# Mutating a minibinder against the toxin RelE

The target is the toxin RelE from Actinomycetota.

Target sequence: MSWTVGLASTARRDIDKLPPRLVSAVVEFIFGALARDPRRVGTPLRGDFEGQWSARRGDYRVLYMLDDHRGQIVVTRVGHRSQVYRPR

Starting binder sequence: SQLDRDLEKVVKNHMPDQSPKAKKLMKEALKVVDKDPAKAQKALEELIKEAGPDEVRNALRKTIQDDSLSEKMGLAALKVRIMFYEYMQRQ

Computed backbone of the complex, before any changes:
Amino acid sequence: MSWTVGLASTARRDIDKLPPRLVSAVVEFIFGALARDPRRVGTPLRGDFEGQWSARRGDYRVLYMLDDHRGQIVVTRVGHRSQVYRPR
Amino acid sequence: SQLDRDLEKVVKNHMPDQSPKAKKLMKEALKVVDKDPAKAQKALEELIKEAGPDEVRNALRKTIQDDSLSEKMGLAALKVRIMFYEYMQRQ
């Protein structure tokens, strides 16, 4: 059973700034494998990112939160590993 | 304009077998996605009804990968593709 995926405004702004050809595969991952099994494809974060998860797609990272009661994933950031953990 | 030229390339190259109505709906969605997302959403929903979800998915994928189109058109197609996935989740 797939989870329902939403993109927070921060993730939408991140996507707007990336080359669409490169981001296209990340979007397929978000609505595909991530939506199917978010705990398998990602790792829970700690510290300042407590409550969020990170999934890897090459050099790109997808940060997200899970709502088990609603079966929902909220993607909060999309970006290169060197940038995605920094404040906007 | 470059936008109009790109829109014609999209429908010619990636929707050759689709109806004139489907081609018009794709151009409308791509044309307005940044400035009027609600109108783009409506055009996309009608396009899915007209052409079928698989054909829409493939056309958008091909558009994003088409190096002959501007980066602006690639970004527009990516935004419409995200709308497509969000809509299909609700069906």

Binding outcomes here are judged from computed structures of the interface, and neither is measured.

## Q89M

Q89M is predicted to destabilize the complex severely. The binder's Q89, on helix 5, lies against target strand residues T4 and V5 and hydrogen bonds to the V5 backbone. With methionine, the binder cannot be placed reliably. Methionine is similar in length but has no amide, so the hydrogen bond probably matters.

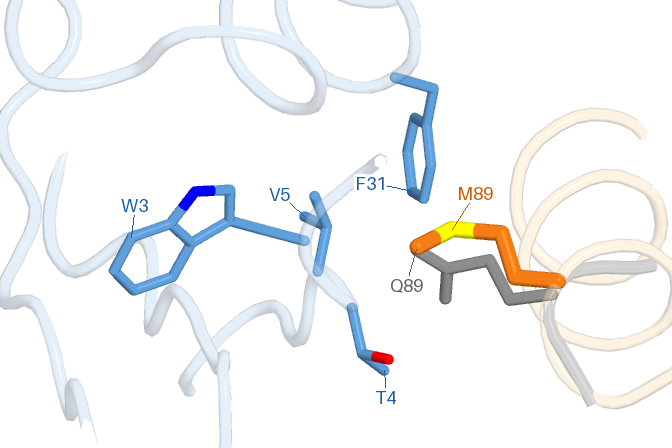
Q89M (old side chain gray, new orange) is overlaid on the earlier pose beside target W3, T4, V5 and F31 (blue). Here and below, any dashes link polar atoms that lie close in one sampled model; a bond that most other predictions lack is treated as absent in the text.

## L75M+E86K

This pair is predicted to be very harmful. On helix 5, L75 only grazes target I15, D16 and P20, while E86 forms a salt bridge with target R12 and rests on F31. No dependable pose remains. A lysine facing arginine is a plausible culprit, though the mutations are not separated.

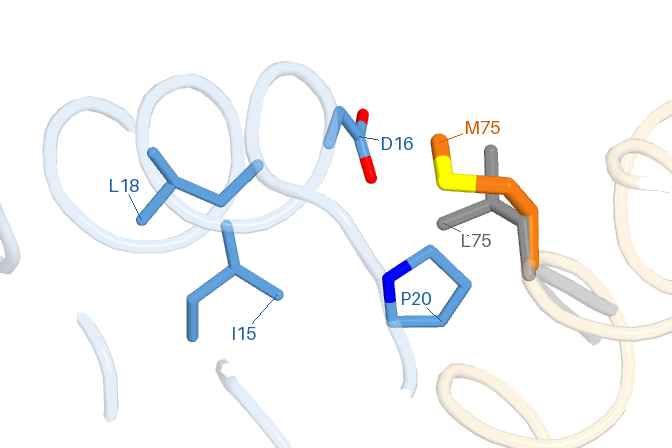
L75M is overlaid on the earlier pose near target I15, D16, L18 and P20.

## L78D+E86D

A large destabilization is predicted for L78D+E86D. The binder's L78, on helix 5, covers target P20, V23 and V27; aspartate meets V23 and S24 instead. D86 keeps the salt bridge to target R12 but loses F31. The binder's K79 also loses its salt bridge to target D16, and R81 its hydrogen bond to target S24. Putting a carboxylate against a hydrophobic patch is likely part of the cost.

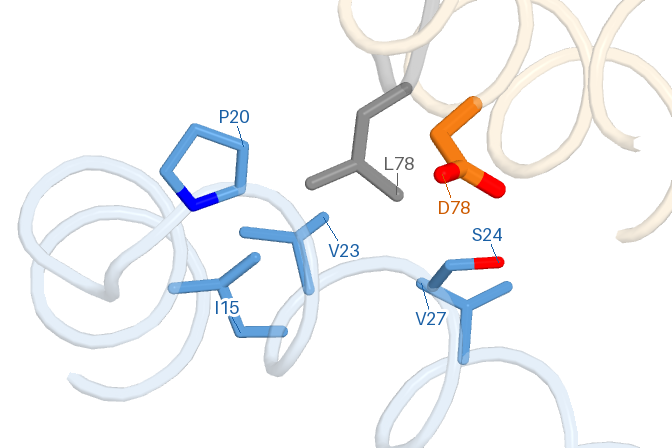
L78D is shown with target I15, P20, V23, S24 and V27.

## Q65E+G74Q

Q65E+G74Q is predicted to stabilize the complex and becomes the running best. Position 65, on helix 4, goes from brushing target R21 to making a backbone hydrogen bond with it. On helix 5, glutamine supplies a side chain where glycine had none and settles against target P20, as does neighboring L75. Either mutation could account for the gain.

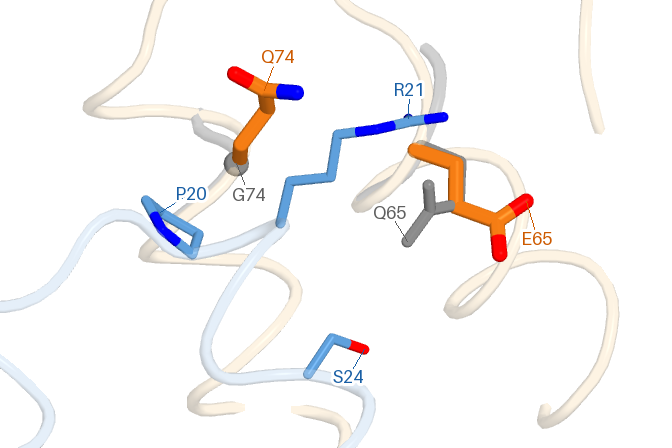
Q65E and G74Q are shown with target P20, R21 and S24.

## D66Y+L78F

Together these are predicted to do substantial harm. The binder's D66 is a loop residue with no consistent target contact, whereas L78 now lies against target P20, S24 and V27. The candidate has no trustworthy pose. A phenyl ring may fit the leucine's space poorly, but the tyrosine could also contribute.

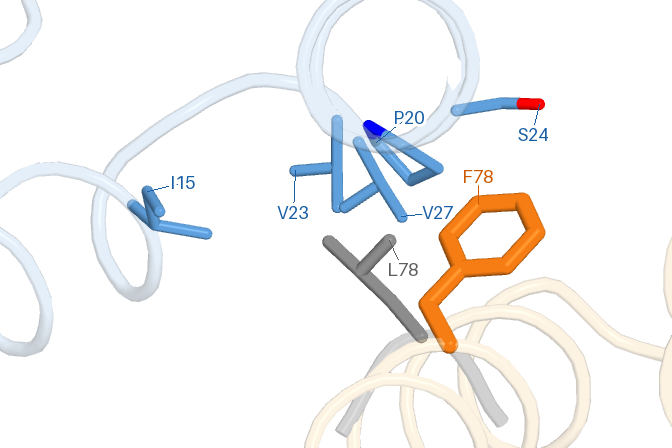
L78F is shown with target I15, P20, V23, S24 and V27.

## E65D+E86N

The prediction for E65D+E86N is a sharply destabilized complex. Aspartate shortens the residue that hydrogen bonds to target R21, and asparagine removes the charge that pairs with target R12. The binder's placement becomes uncertain, so neither effect can be traced.

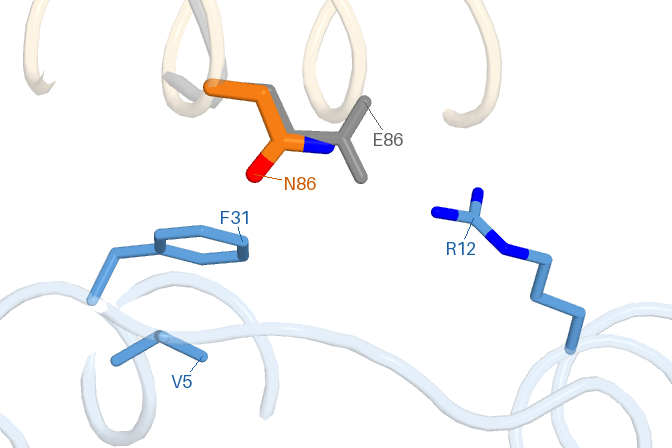
E86N is overlaid on the earlier pose beside target V5, R12 and F31.

## K79D

K79D alone is predicted to be very harmful. The salt bridge from helix 5 to target D16 gives way to two negative charges close together. The binder's L78 also slips off target P20 and V27 onto V23, suggesting that repulsion disturbs the neighboring packing.

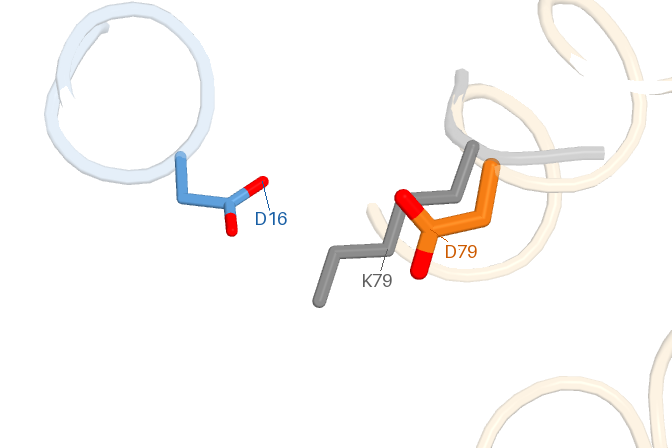
K79D is shown with target D16.

## K79D+E86Q

K79D+E86Q is predicted to destabilize the complex greatly. The binder's Q86 keeps contact with target F31 but gives up the R12 salt bridge. D79 pairs with that arginine instead, yet remains close to target D16, and the binder's L78 and I82 lose target P20 and I15, respectively. The replacement salt bridge apparently cannot compensate.

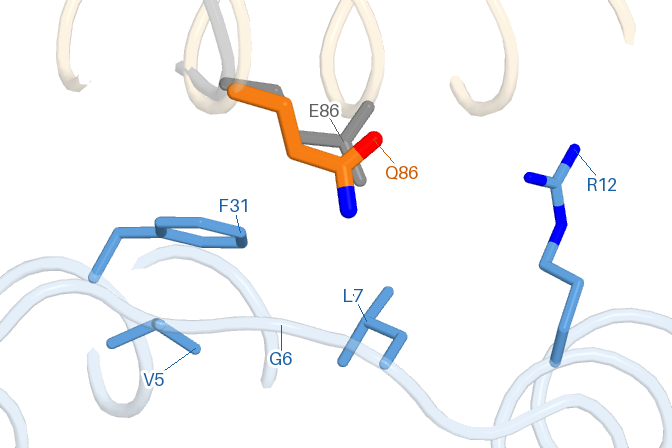
E86Q is shown with target V5, G6, L7, R12 and F31.

## E86R+Q89M

Severe harm is predicted from E86R+Q89M. Arginine reverses the charge that faced target R12, and methionine removes the amide beside the target's V5 backbone. No credible pose emerges. Since Q89M was so costly alone, this says little about arginine itself.

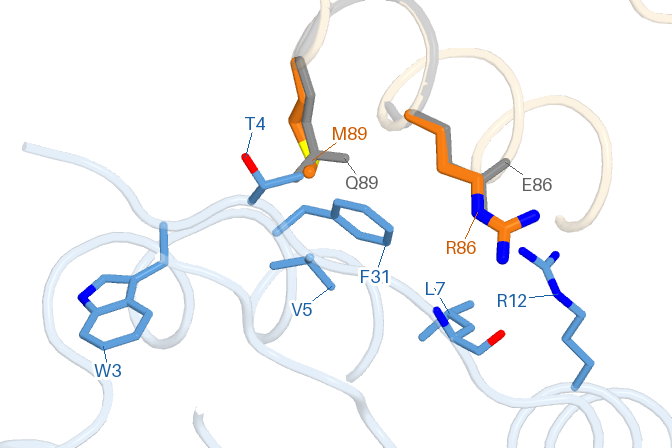
Q89M and E86R are overlaid on the earlier pose near target W3, T4, V5, L7, R12 and F31.

## I82E+Y85L

These mutations are predicted to leave the complex far less stable. On helix 5, I82 nestles among target L7, I15, V27 and F31, and Y85 lies over V27 and F31. The model no longer settles on a binding arrangement. Burying a charge and removing a ring could each damage this hydrophobic core.

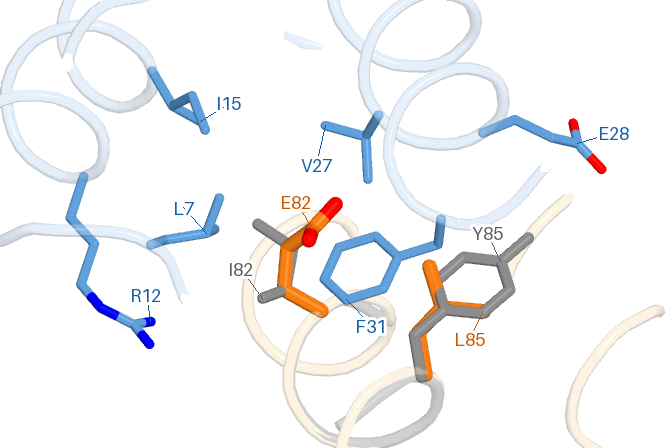
I82E and Y85L are overlaid on the earlier pose among target L7, R12, I15, V27, E28 and F31.

## D67E+L75W

D67E+L75W is predicted to be strongly harmful. Binder loop position 67 only skims target R21 with either acid. Tryptophan extends position 75 from target P20 to I15, D16 and L18 as well, but the binder's E71 and L78 lose P20, and L78 trades target V27 for V23. The bulky ring may gain its contacts at its neighbors' expense.

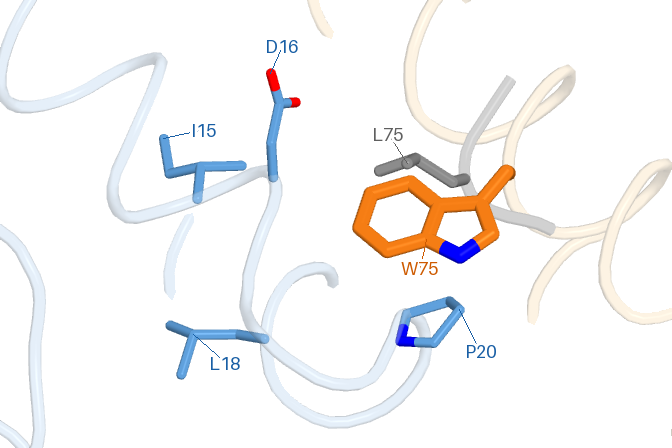
L75W is shown with target I15, D16, L18 and P20.

## L75Q

L75Q is predicted to be helpful, and it joins the running best. Leucine lay against target P20, while glutamine makes only glancing contact with D16 and P20. The contacts do not explain the gain, although a polar side chain may suit this edge of the interface.

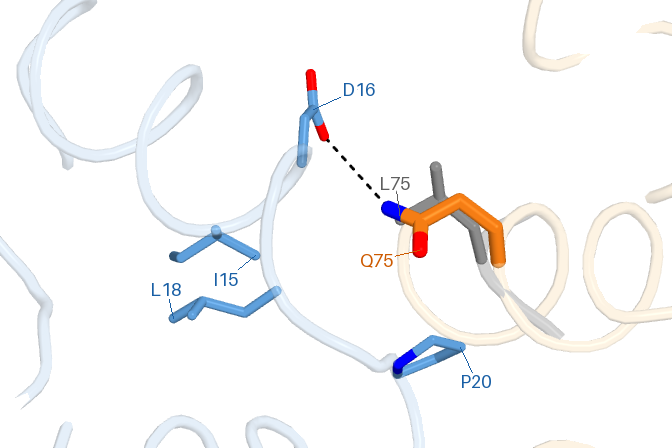
L75Q is shown with target I15, D16, L18 and P20.

## R81L+Y85F

This candidate is predicted to stabilize the complex and becomes the running best. On helix 5, R81 had a hydrogen bond to target S24 and a salt bridge to E28; leucine simply leans on S24. F85 keeps the tyrosine's contacts with target V27 and F31 and adds E28.

The surroundings adjust too. The binder's R61 meets target S24, E65 hydrogen bonds to it, and L78 reaches target I15. Meanwhile, the binder's I64 and E71 leave target P20, and D67 loses a salt bridge to target R21. A more hydrophobic face may seat better here, but neither mutation can be credited alone.

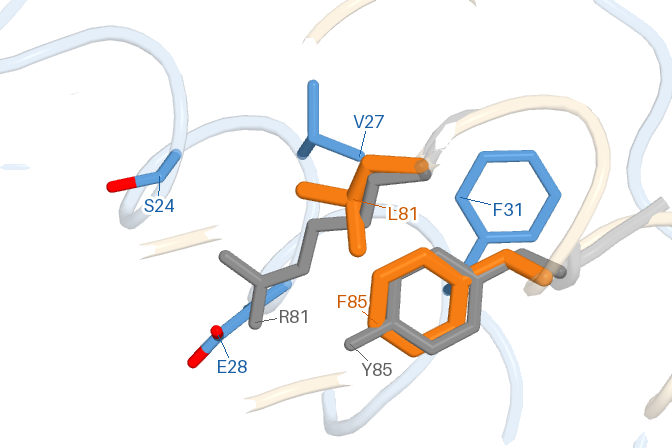
Y85F and R81L are shown with target S24, V27, E28 and F31.

## E65I+Q89W

A major loss of stability is predicted for E65I+Q89W. Isoleucine cannot offer a side-chain hydrogen bond to target S24. Tryptophan replaces a glutamine that fits against target T4, V5 and F31 while bonding to the V5 backbone. The pose becomes unreliable, echoing Q89M, though either mutation may be responsible.

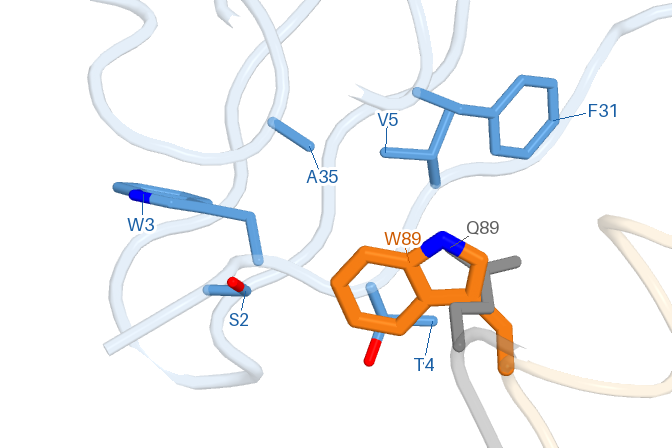
Q89W is shown with target S2, W3, T4, V5, F31 and A35.

## I64V+L81Y

I64V+L81Y is predicted to be harmless, with no clear benefit, so the running best stands. On helix 4, either residue at 64 only grazes target P20, V23 and S24. Y81 keeps target S24, adds V27 and E28, and hydrogen bonds to E28. The binder's R57 gains a salt bridge to target E28, while R61 leaves S24. Position 81 seems to have room for a ring, but the added contacts bring no net predicted gain.

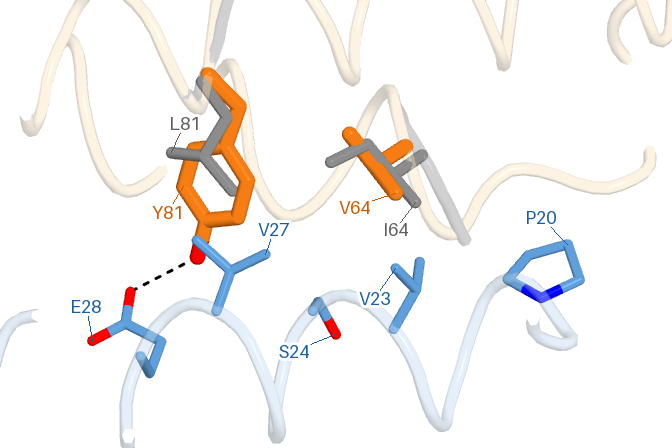
L81Y and I64V are shown with target P20, V23, S24, V27 and E28.

## L78F

On its own, L78F is predicted to destabilize the complex markedly. Phenylalanine retains the leucine's contacts with target I15 and V23 and adds D16 and V27, while the binder's L81 shifts from target S24 to V27. The contacts alone do not explain the loss, but a poorly fitting ring would agree with the result for D66Y+L78F.

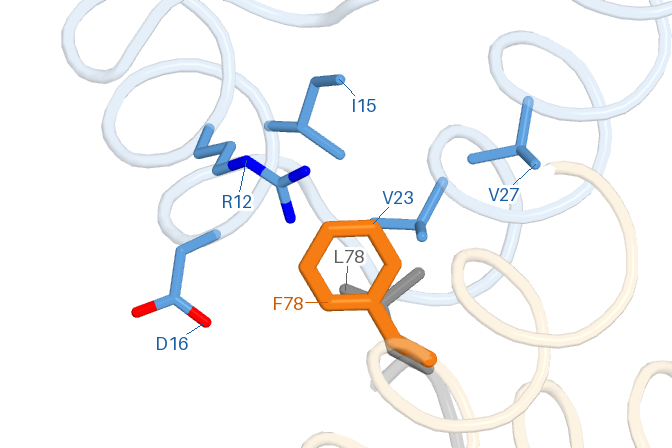
L78F is shown with target R12, I15, D16, V23 and V27.

## The final design and what RelE favors

The overall best carries Q65E+G74Q+L75Q+R81L+Y85F. Its interface is confidently modelled, and it is predicted to be far more stable than the starting complex.

Final binder sequence: SQLDRDLEKVVKNHMPDQSPKAKKLMKEALKVVDKDPAKAQKALEELIKEAGPDEVRNALRKTIEDDSLSEKMQQAALKVLIMFFEYMQRQ

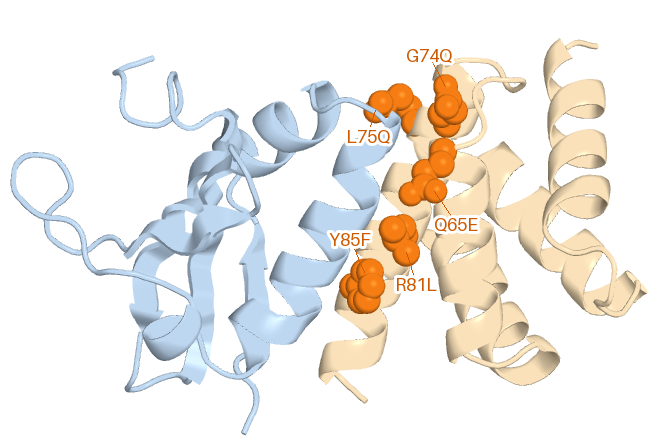
The final complex shows the target in pale blue, the binder in pale orange and the side chains changed from the start as orange spheres.

The predictions favor a hydrophobic stripe along binder helix 5, with L78 against target I15 and V23, I82 against L7, R12 and V27, and F85 over V27, E28 and F31. Leucine is preferred at 78. Position 81, beside target S24, accepts leucine or tyrosine and does not appear to need a salt bridge.

Around that stripe, they favor polar residues: Q89 bonding to the target's V5 backbone, E65 bonding to target S24 with R61 alongside, and glutamine at 75. K79 and E86 are worth keeping, although their salt bridges are not among the final contacts and E86, which rests on target F31, was never changed alone.

The clearest things to avoid are aspartate at 79 near target D16, phenylalanine at 78 and methionine at 89. Paired mutations also warn against acids at 78 or 82 and tryptophan at 75 or 89. Extra contacts alone do not make a better predicted complex.